Scientist: How does a nanobody grip a surface where aromatic rings and leucines, which favor burial, sit beside charged side chains that favor water? The target is an AlpA family phage regulatory protein from an unclassified Brevundimonas, possibly just one domain.

Target sequence: MVRLPLNGSHTVTTHNNDDAALREFDTLPDAAFVRIGTVARLYSATPASVWRWVKRDGFPQPRKLGPQVTAWNVGEVRRHLTQLQAAG

Starting nanobody: QVQLQESGGGLVQPGGSLRLSCTASESIASFLNVGWYRQISGKERELVARIFTVFGDTDYSDSVKGRFTITRDNTKNTVYLQMNSLKRGDTAVYYCNAHIFRGGRNEQIWGQGTQVTVSS

Co-folded model of the target and the binder:
Amino acid sequence: MVRLPLNGSHTVTTHNNDDAALREFDTLPDAAFVRIGTVARLYSATPASVWRWVKRDGFPQPRKLGPQVTAWNVGEVRRHLTQLQAAG
Amino acid sequence: QVQLQESGGGLVQPGGSLRLSCTASESIASFLNVGWYRQISGKERELVARIFTVFGDTDYSDSVKGRFTITRDNTKNTVYLQMNSLKRGDTAVYYCNAHIFRGGRNEQIWGQGTQVTVSS
């Protein structure tokens, strides 16, 4: 595998981190929940970006499932990603 | 097959300006983000700036904040990087990159790169 120089706020080797997160997400039921790390990977963004977006209308809102447990509903995230793709 | 075409690189004196363009072979409105990375000789490729379809939000590296501005024009399928107050340390090959969510998959596309040289 040829090394691609991808250096952003999240440096990843040429291995399958992004693929693994996407494969895991694809198998989850809509009722499941995922945390900030998975959400950021799905949008090819950082957690900081996601937290900025949460403050605005129209981005999927996280839910507090307990003390220090904040997560997003998988179905809501899927719907939003699909809407972005259709906007083109 | 999505393709990205960069243009606008060249030789410029310190303090000068350049504008890079990246044109996609299809609509960029559905992309997750489009951005610019650079490879300074002897170093790894690093993020310079990117613009997200989500709210038109932007990220900049600290080294370019206040000097570089990323914008996009969906009608031309083009993303621009306006580079002002250029420094010798900005000398690098600049690459356009797009992240696309398609068919349930997150994919990346890279351009060929364009050389920016800041020298007297």

Colleague: The structures and binding effects here are all computed, not measured. Numbering is sequential along each chain, without an antibody scheme. Of the nanobody's binding loops, CDR1 meets target Tyr43, Ser44 and Gln85, CDR2 gathers around Trp53, and CDR3 reaches Leu22, Leu42 and Leu81.

Scientist: Taking that nanobody as the incumbent, what do the edits L32F and D57G do?

Colleague: Binder Leu32 rests against target Tyr43. Binder Asp57 forms a salt bridge with target Arg52, and both touches and hydrogen-bonds to Trp53. Predicted affinity is far lower, with no reliable pose. Crowding, lost charge pairing or both could be responsible.

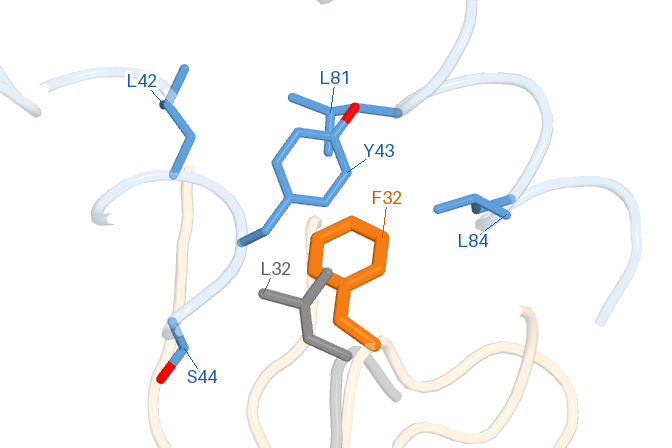
L32F near target Tyr43 and Leu81, with the old side chain gray, the new one orange and target residues blue. Here and below, any dashes link polar atoms that lie close in one sampled model; the description keeps to bonds found in a majority of the models.

Scientist: What about R102S and G104S in CDR3?

Colleague: Arg102 grazes target Gln85, and Gly104 grazes Asp26. The mutant comes out ahead in the prediction and becomes the incumbent. Ser102 has no stable partner, while Ser104 brushes target Leu22, Arg23 and Asp26. Binder Phe101 gains contact with Gln85, and Asn106 loses Leu22. These contacts offer no clear explanation.

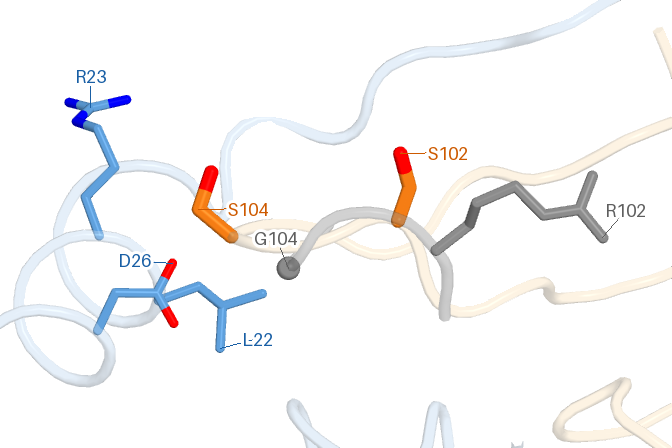
G104S and R102S with target Leu22, Arg23 and Asp26, the old binder overlaid on the new pose.

Scientist: And S102R, restoring arginine, with N106P?

Colleague: Ser102 lacks a steady contact, while Asn106 hydrogen-bonds to target Ser44 and the backbone of Arg41 and Leu42. Computed binding goes up, so both edits carry forward. Arg102 brushes Gln85 again, and Pro106 lies against target Leu22 and Leu42. Proline's nonpolar ring may suit those leucines and stiffen the loop, though this mutant does not isolate it.

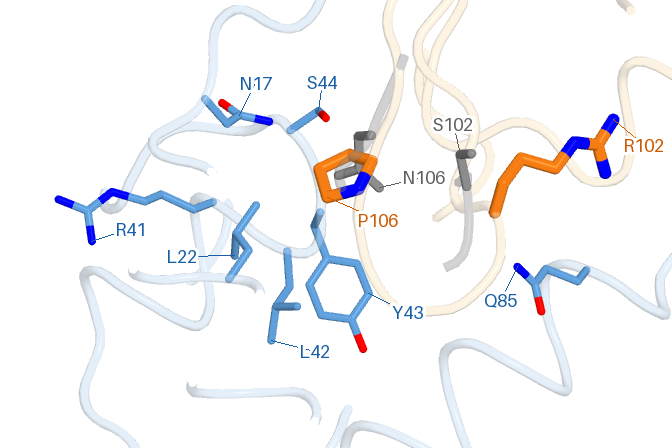
N106P and S102R with target Leu22, Leu42 and Gln85.

Scientist: How do F55E and S104R fare?

Colleague: Phe55 in CDR2 nestles against target Trp53, Arg56 and Phe59; Ser104 skims Asp26 and Leu42. The mutant is far inferior by the score. The pose shifts, Glu55 loses Phe59, and Arg104 only grazes Asp26. Binder Val54 loses its packing with Tyr43, as does binder Asp57 with Trp53. A carboxylate probably suits this aromatic patch poorly.

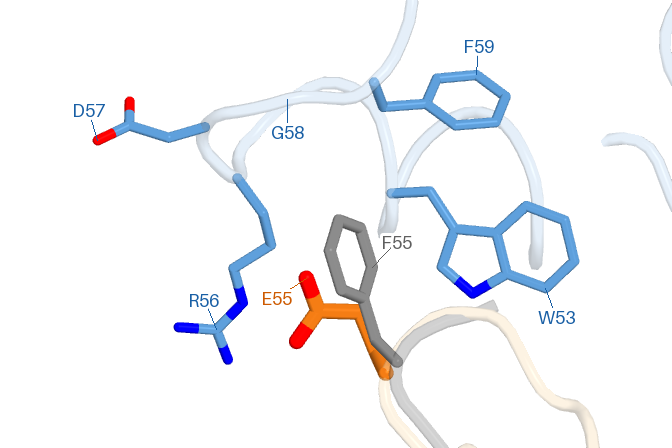
F55E beside target Trp53, Arg56 and Phe59.

Scientist: What happens with A29V and P106S?

Colleague: Ala29 in CDR1 lightly touches target Leu84, Ala87 and Gly88, while Pro106 covers Leu22 and Leu42. Computed binding goes down sharply. Val29 presses against Gly88, but Ser106 merely brushes Ser44. Uncovering the leucines is a plausible cause.

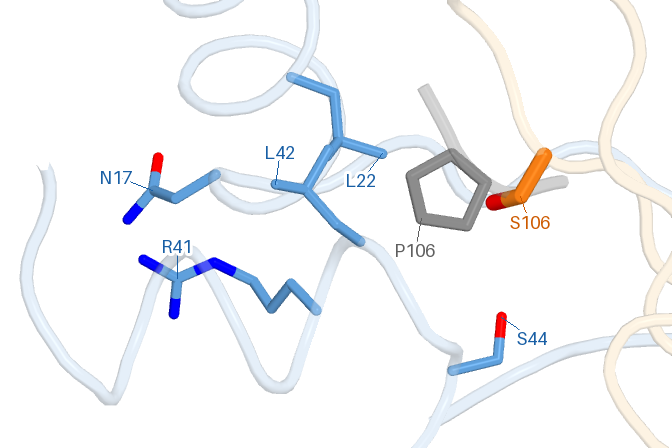
P106S near target Leu22, Leu42 and Ser44.

Scientist: And F55Y with D59E, both in CDR2?

Colleague: Phe55 sits on target Trp53, Arg56 and Phe59, and Asp59 pairs with Arg52. Predicted affinity is much lower. Yet those contacts persist, and hydrogen bonds appear: Tyr55 to the backbone of target Asp57 and Phe59, Glu59 to Ser49, and binder Arg50 to the Ser44 backbone. The contacts do not explain the drop, although stripping water from polar groups can cost more than new bonds repay.

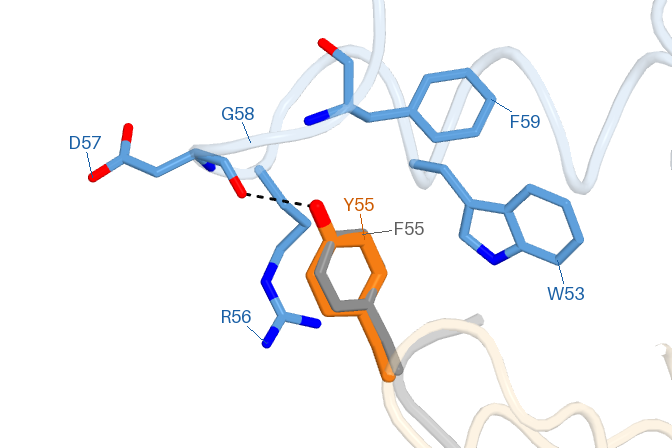
F55Y with target Trp53, Asp57 and Phe59.

Scientist: What of S30D and N33Y in CDR1?

Colleague: Ser30 lies against target Gln85, and Asn33 hydrogen-bonds to the Ser44 backbone. This mutant comes out far behind in the prediction, and its placement is uncertain. Tyrosine may be too large for asparagine's spot, or the added charge may be unwelcome.

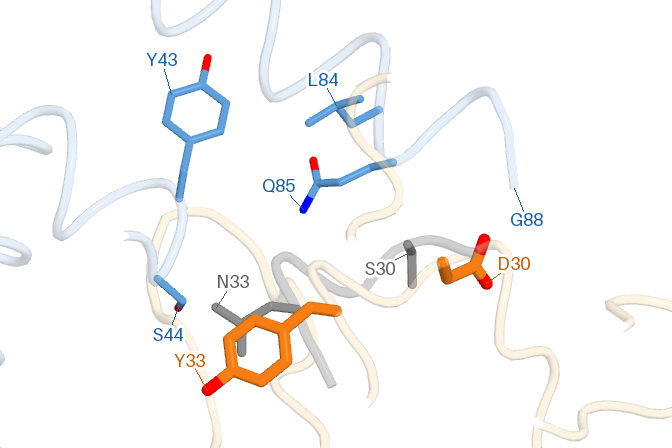
S30D and N33Y with target Ser44 and Gln85.

Scientist: Suppose the edits are S30Y and R50K?

Colleague: Ser30 contacts target Gln85, while Arg50 in CDR2 skims Ser44 and Thr46. The mutant is expected to be a much weaker binder. Tyr30 still meets Gln85, and Lys50 grazes only Ser44. Such modest contact changes leave the loss unexplained.

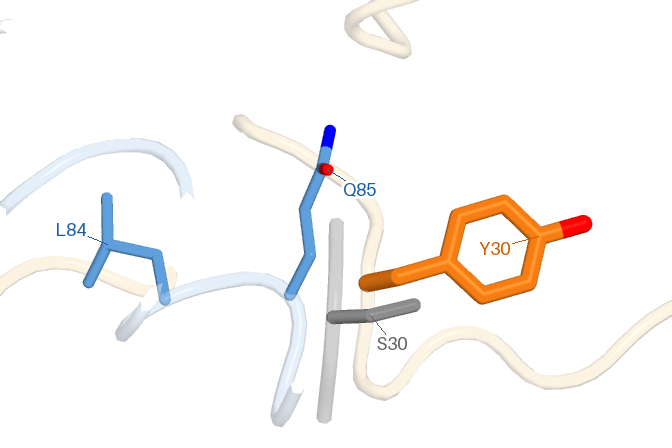
S30Y beside target Leu84 and Gln85.

Scientist: How about F52L and Q108Y?

Colleague: Phe52 in CDR2 leans on target Ala45 and Trp53, and Gln108 in CDR3 hydrogen-bonds to Thr14. Computed binding goes down steeply, with no dependable pose. Leucine may fail to replace the flat ring, or the glutamine's bond may matter.

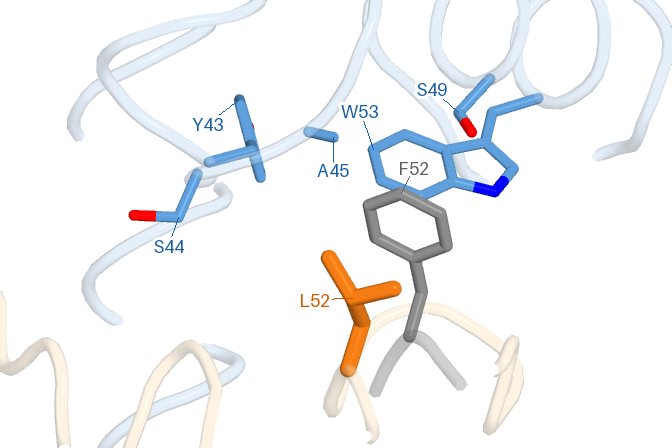
F52L near target Ala45 and Trp53.

Scientist: And D57L with R105N?

Colleague: Binder Asp57 engages target Arg52 and Trp53, while Arg105 in CDR3 sits near the likewise positive Arg23. Predicted affinity is far lower, and no trustworthy pose emerges. Leucine approximates aspartate's size without its polar bonds, a loss that probably outweighs any relief from repulsion.

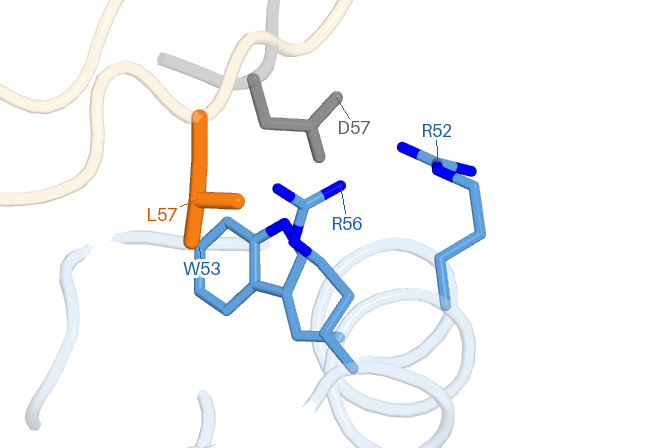
D57L beside target Arg52, Trp53 and Arg56.

Scientist: What does L32F do alongside F52N?

Colleague: Leu32 covers target Tyr43, and Phe52 covers Ala45 and Trp53. By the score, the mutant is greatly inferior. Its pose is unresolved, so excess bulk at 32 and lost aromatic surface at 52 both remain possible causes.

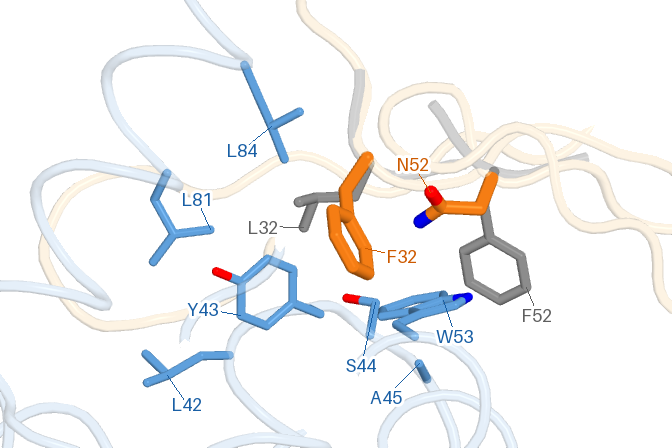
L32F and F52N with target Tyr43, Ala45 and Trp53, the mutant overlaid on the earlier design's pose.

Scientist: What about D57A and S104P?

Colleague: Binder Asp57 bonds to target Arg52 and Trp53; Ser104 brushes Asp26 and Leu42. The mutant falls far behind in the prediction. In a shifted pose, Pro104 rests on Asp26 and binder Arg105 moves clear of Arg23. Ala57 still touches Trp53, but the missing salt bridge and hydrogen bond likely cost more than those changes return.

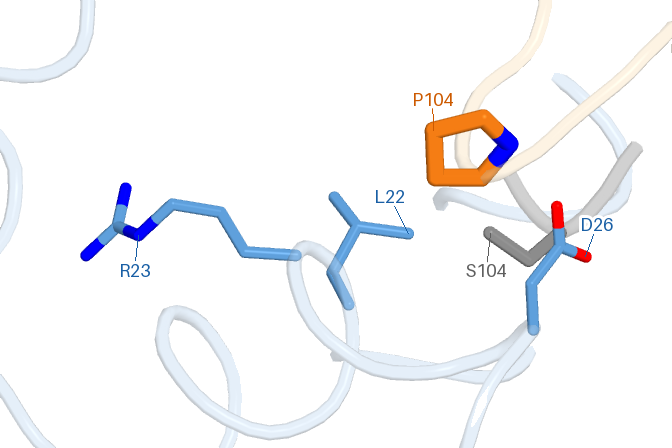
S104P near target Leu22, Arg23 and Asp26.

Scientist: And A29S with S104G, restoring glycine?

Colleague: Ala29 skims target Leu84, Ala87 and Gly88, and Ser104 skims Asp26 and Leu42. Predicted affinity is higher, making this the incumbent. Ser29 keeps the same faint contacts, and Gly104 grazes only Asp26. Contacts do not account for the gain; solvent exposure or loop shape might.

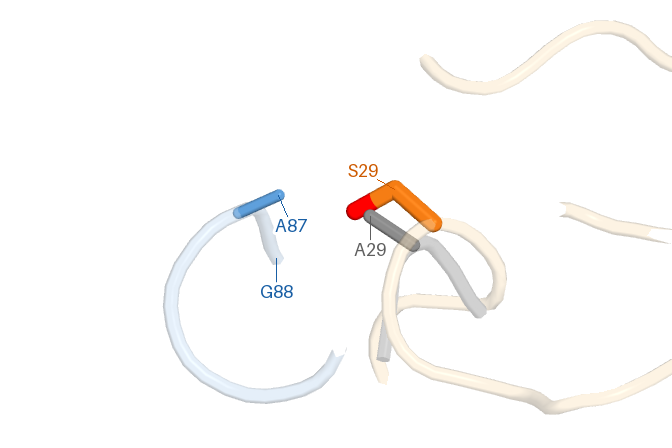
A29S beside target Ala87 and Gly88.

Scientist: What follows from S27T and G103A?

Colleague: Ser27 in CDR1 just reaches target Gly88, as Gly103 in CDR3 does Asp26. Computed binding is about unchanged, and the incumbent stays. Neither new residue holds a steady contact, suggesting that those light touches contribute little.

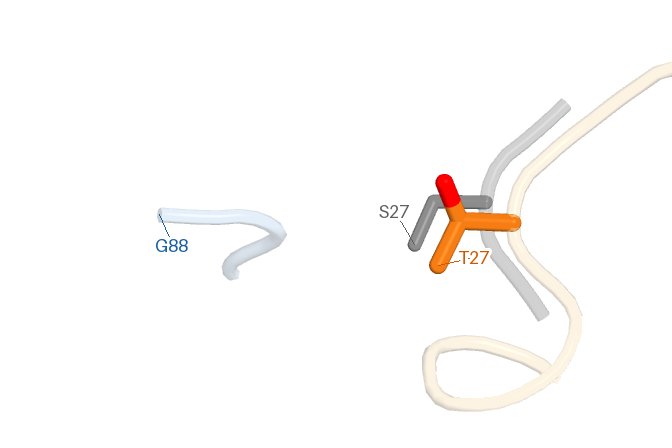
S27T near target Gly88.

Scientist: How do S27N and F55N compare?

Colleague: Ser27 grazes target Gly88, while Phe55 spans Trp53, Arg56 and Phe59. A much weaker binder is expected. Asn27 meets Gly88 and hydrogen-bonds to its backbone, but Asn55 retains only Arg56, and binder Val54 loses Phe59. The lost aromatic packing probably dominates.

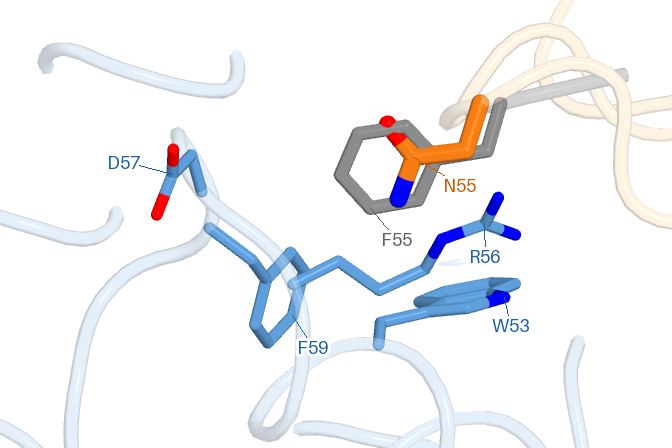
F55N with target Trp53, Arg56 and Phe59.

Scientist: And D57W with D59T?

Colleague: Both binder aspartates pair with target Arg52, and Asp57 also engages Trp53. Predicted affinity is much lower, with no convincing placement. Removing both of Arg52's acidic partners is a likely cause, perhaps compounded by tryptophan's bulk.

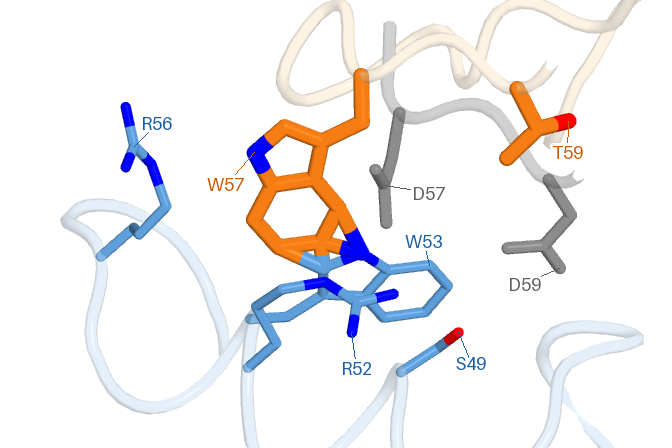
D57W and D59T with target Ser49, Arg52 and Trp53.

Scientist: What do L32T and F52P give?

Colleague: Leu32 meets target Tyr43, and Phe52 meets Ala45 and Trp53. The score rates the mutant far inferior. Thr32 keeps Tyr43, but Pro52 keeps only Trp53 and the pose moves. Binder Asn33 and Arg50 gain contacts around target Tyr43 and Ser44, while Asp59 loses its salt bridge. Smaller side chains, or proline's backbone constraint, may unseat the loops.

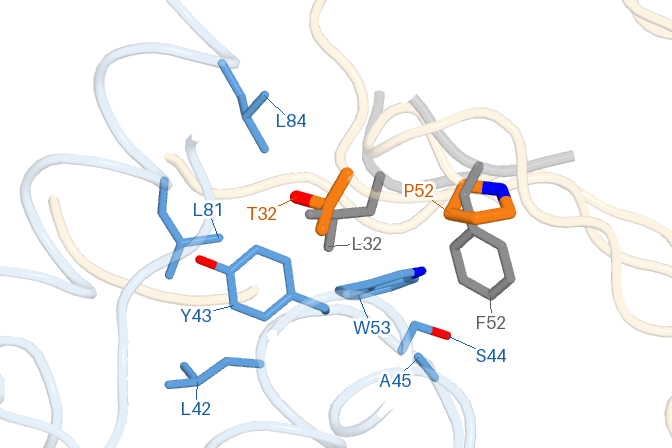
L32T and F52P with target Tyr43, Ala45 and Trp53.

Scientist: What about F55I and D59G?

Colleague: Phe55 rests on target Trp53, Arg56 and Phe59, and Asp59 pairs with Arg52. Computed binding goes down heavily. Ile55 misses Phe59, Gly59 has no lasting partner, and binder Val54 loses Tyr43 and Phe59. Hydrophobicity alone may not suffice at 55, though the lost salt bridge could also be responsible.

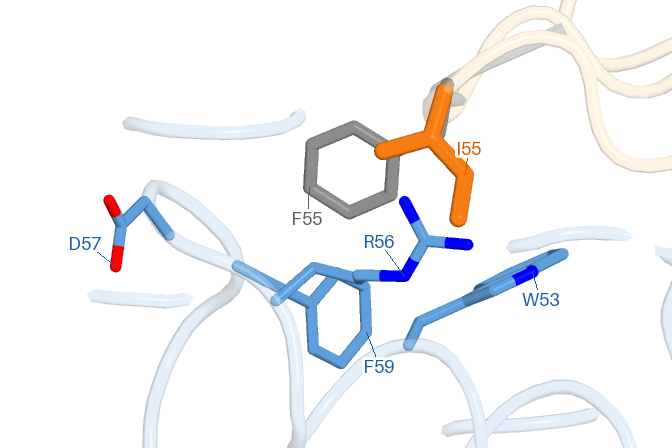
F55I beside target Trp53, Arg56 and Phe59.

Scientist: Which design is best overall?

Colleague: The incumbent, whose predicted affinity is far higher than the starting nanobody's and whose interface is modelled with confidence. Positions 102 and 104 have reverted, so only A29S and N106P remain.

Final nanobody: QVQLQESGGGLVQPGGSLRLSCTASESISSFLNVGWYRQISGKERELVARIFTVFGDTDYSDSVKGRFTITRDNTKNTVYLQMNSLKRGDTAVYYCNAHIFRGGRPEQIWGQGTQVTVSS

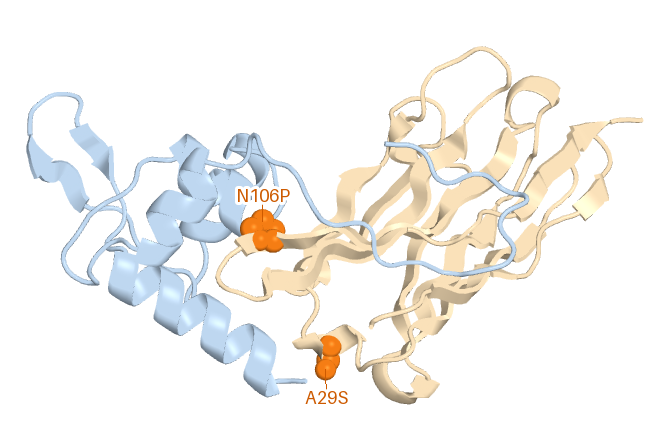
The final complex, with the target pale blue, the binder pale orange and the A29S and N106P side chains as orange spheres.

Scientist: So what does this target want from a binder?

Colleague: The predictions favor a nonpolar core, with binder Leu32, Phe52, Val54 and Phe55 covering target Tyr43, Trp53 and Phe59. Beside it, they favor short acidic side chains, binder Asp57 and Asp59, facing target Arg52. The best design also keeps small, polar Ser30 and Asn33 against target Gln85 and Ser44, and sets Phe101 and Pro106 on the surface formed by Leu22, Leu42 and Leu81.

Small edits at peripheral binder positions 27, 29 and 103 appear tolerated. The predictions argue against replacing either CDR2 phenylalanine, removing the acids, adding bulk at 30, 32 or 33, or trading Pro106 for serine. Because the edits come in pairs, each single-position preference remains an inference.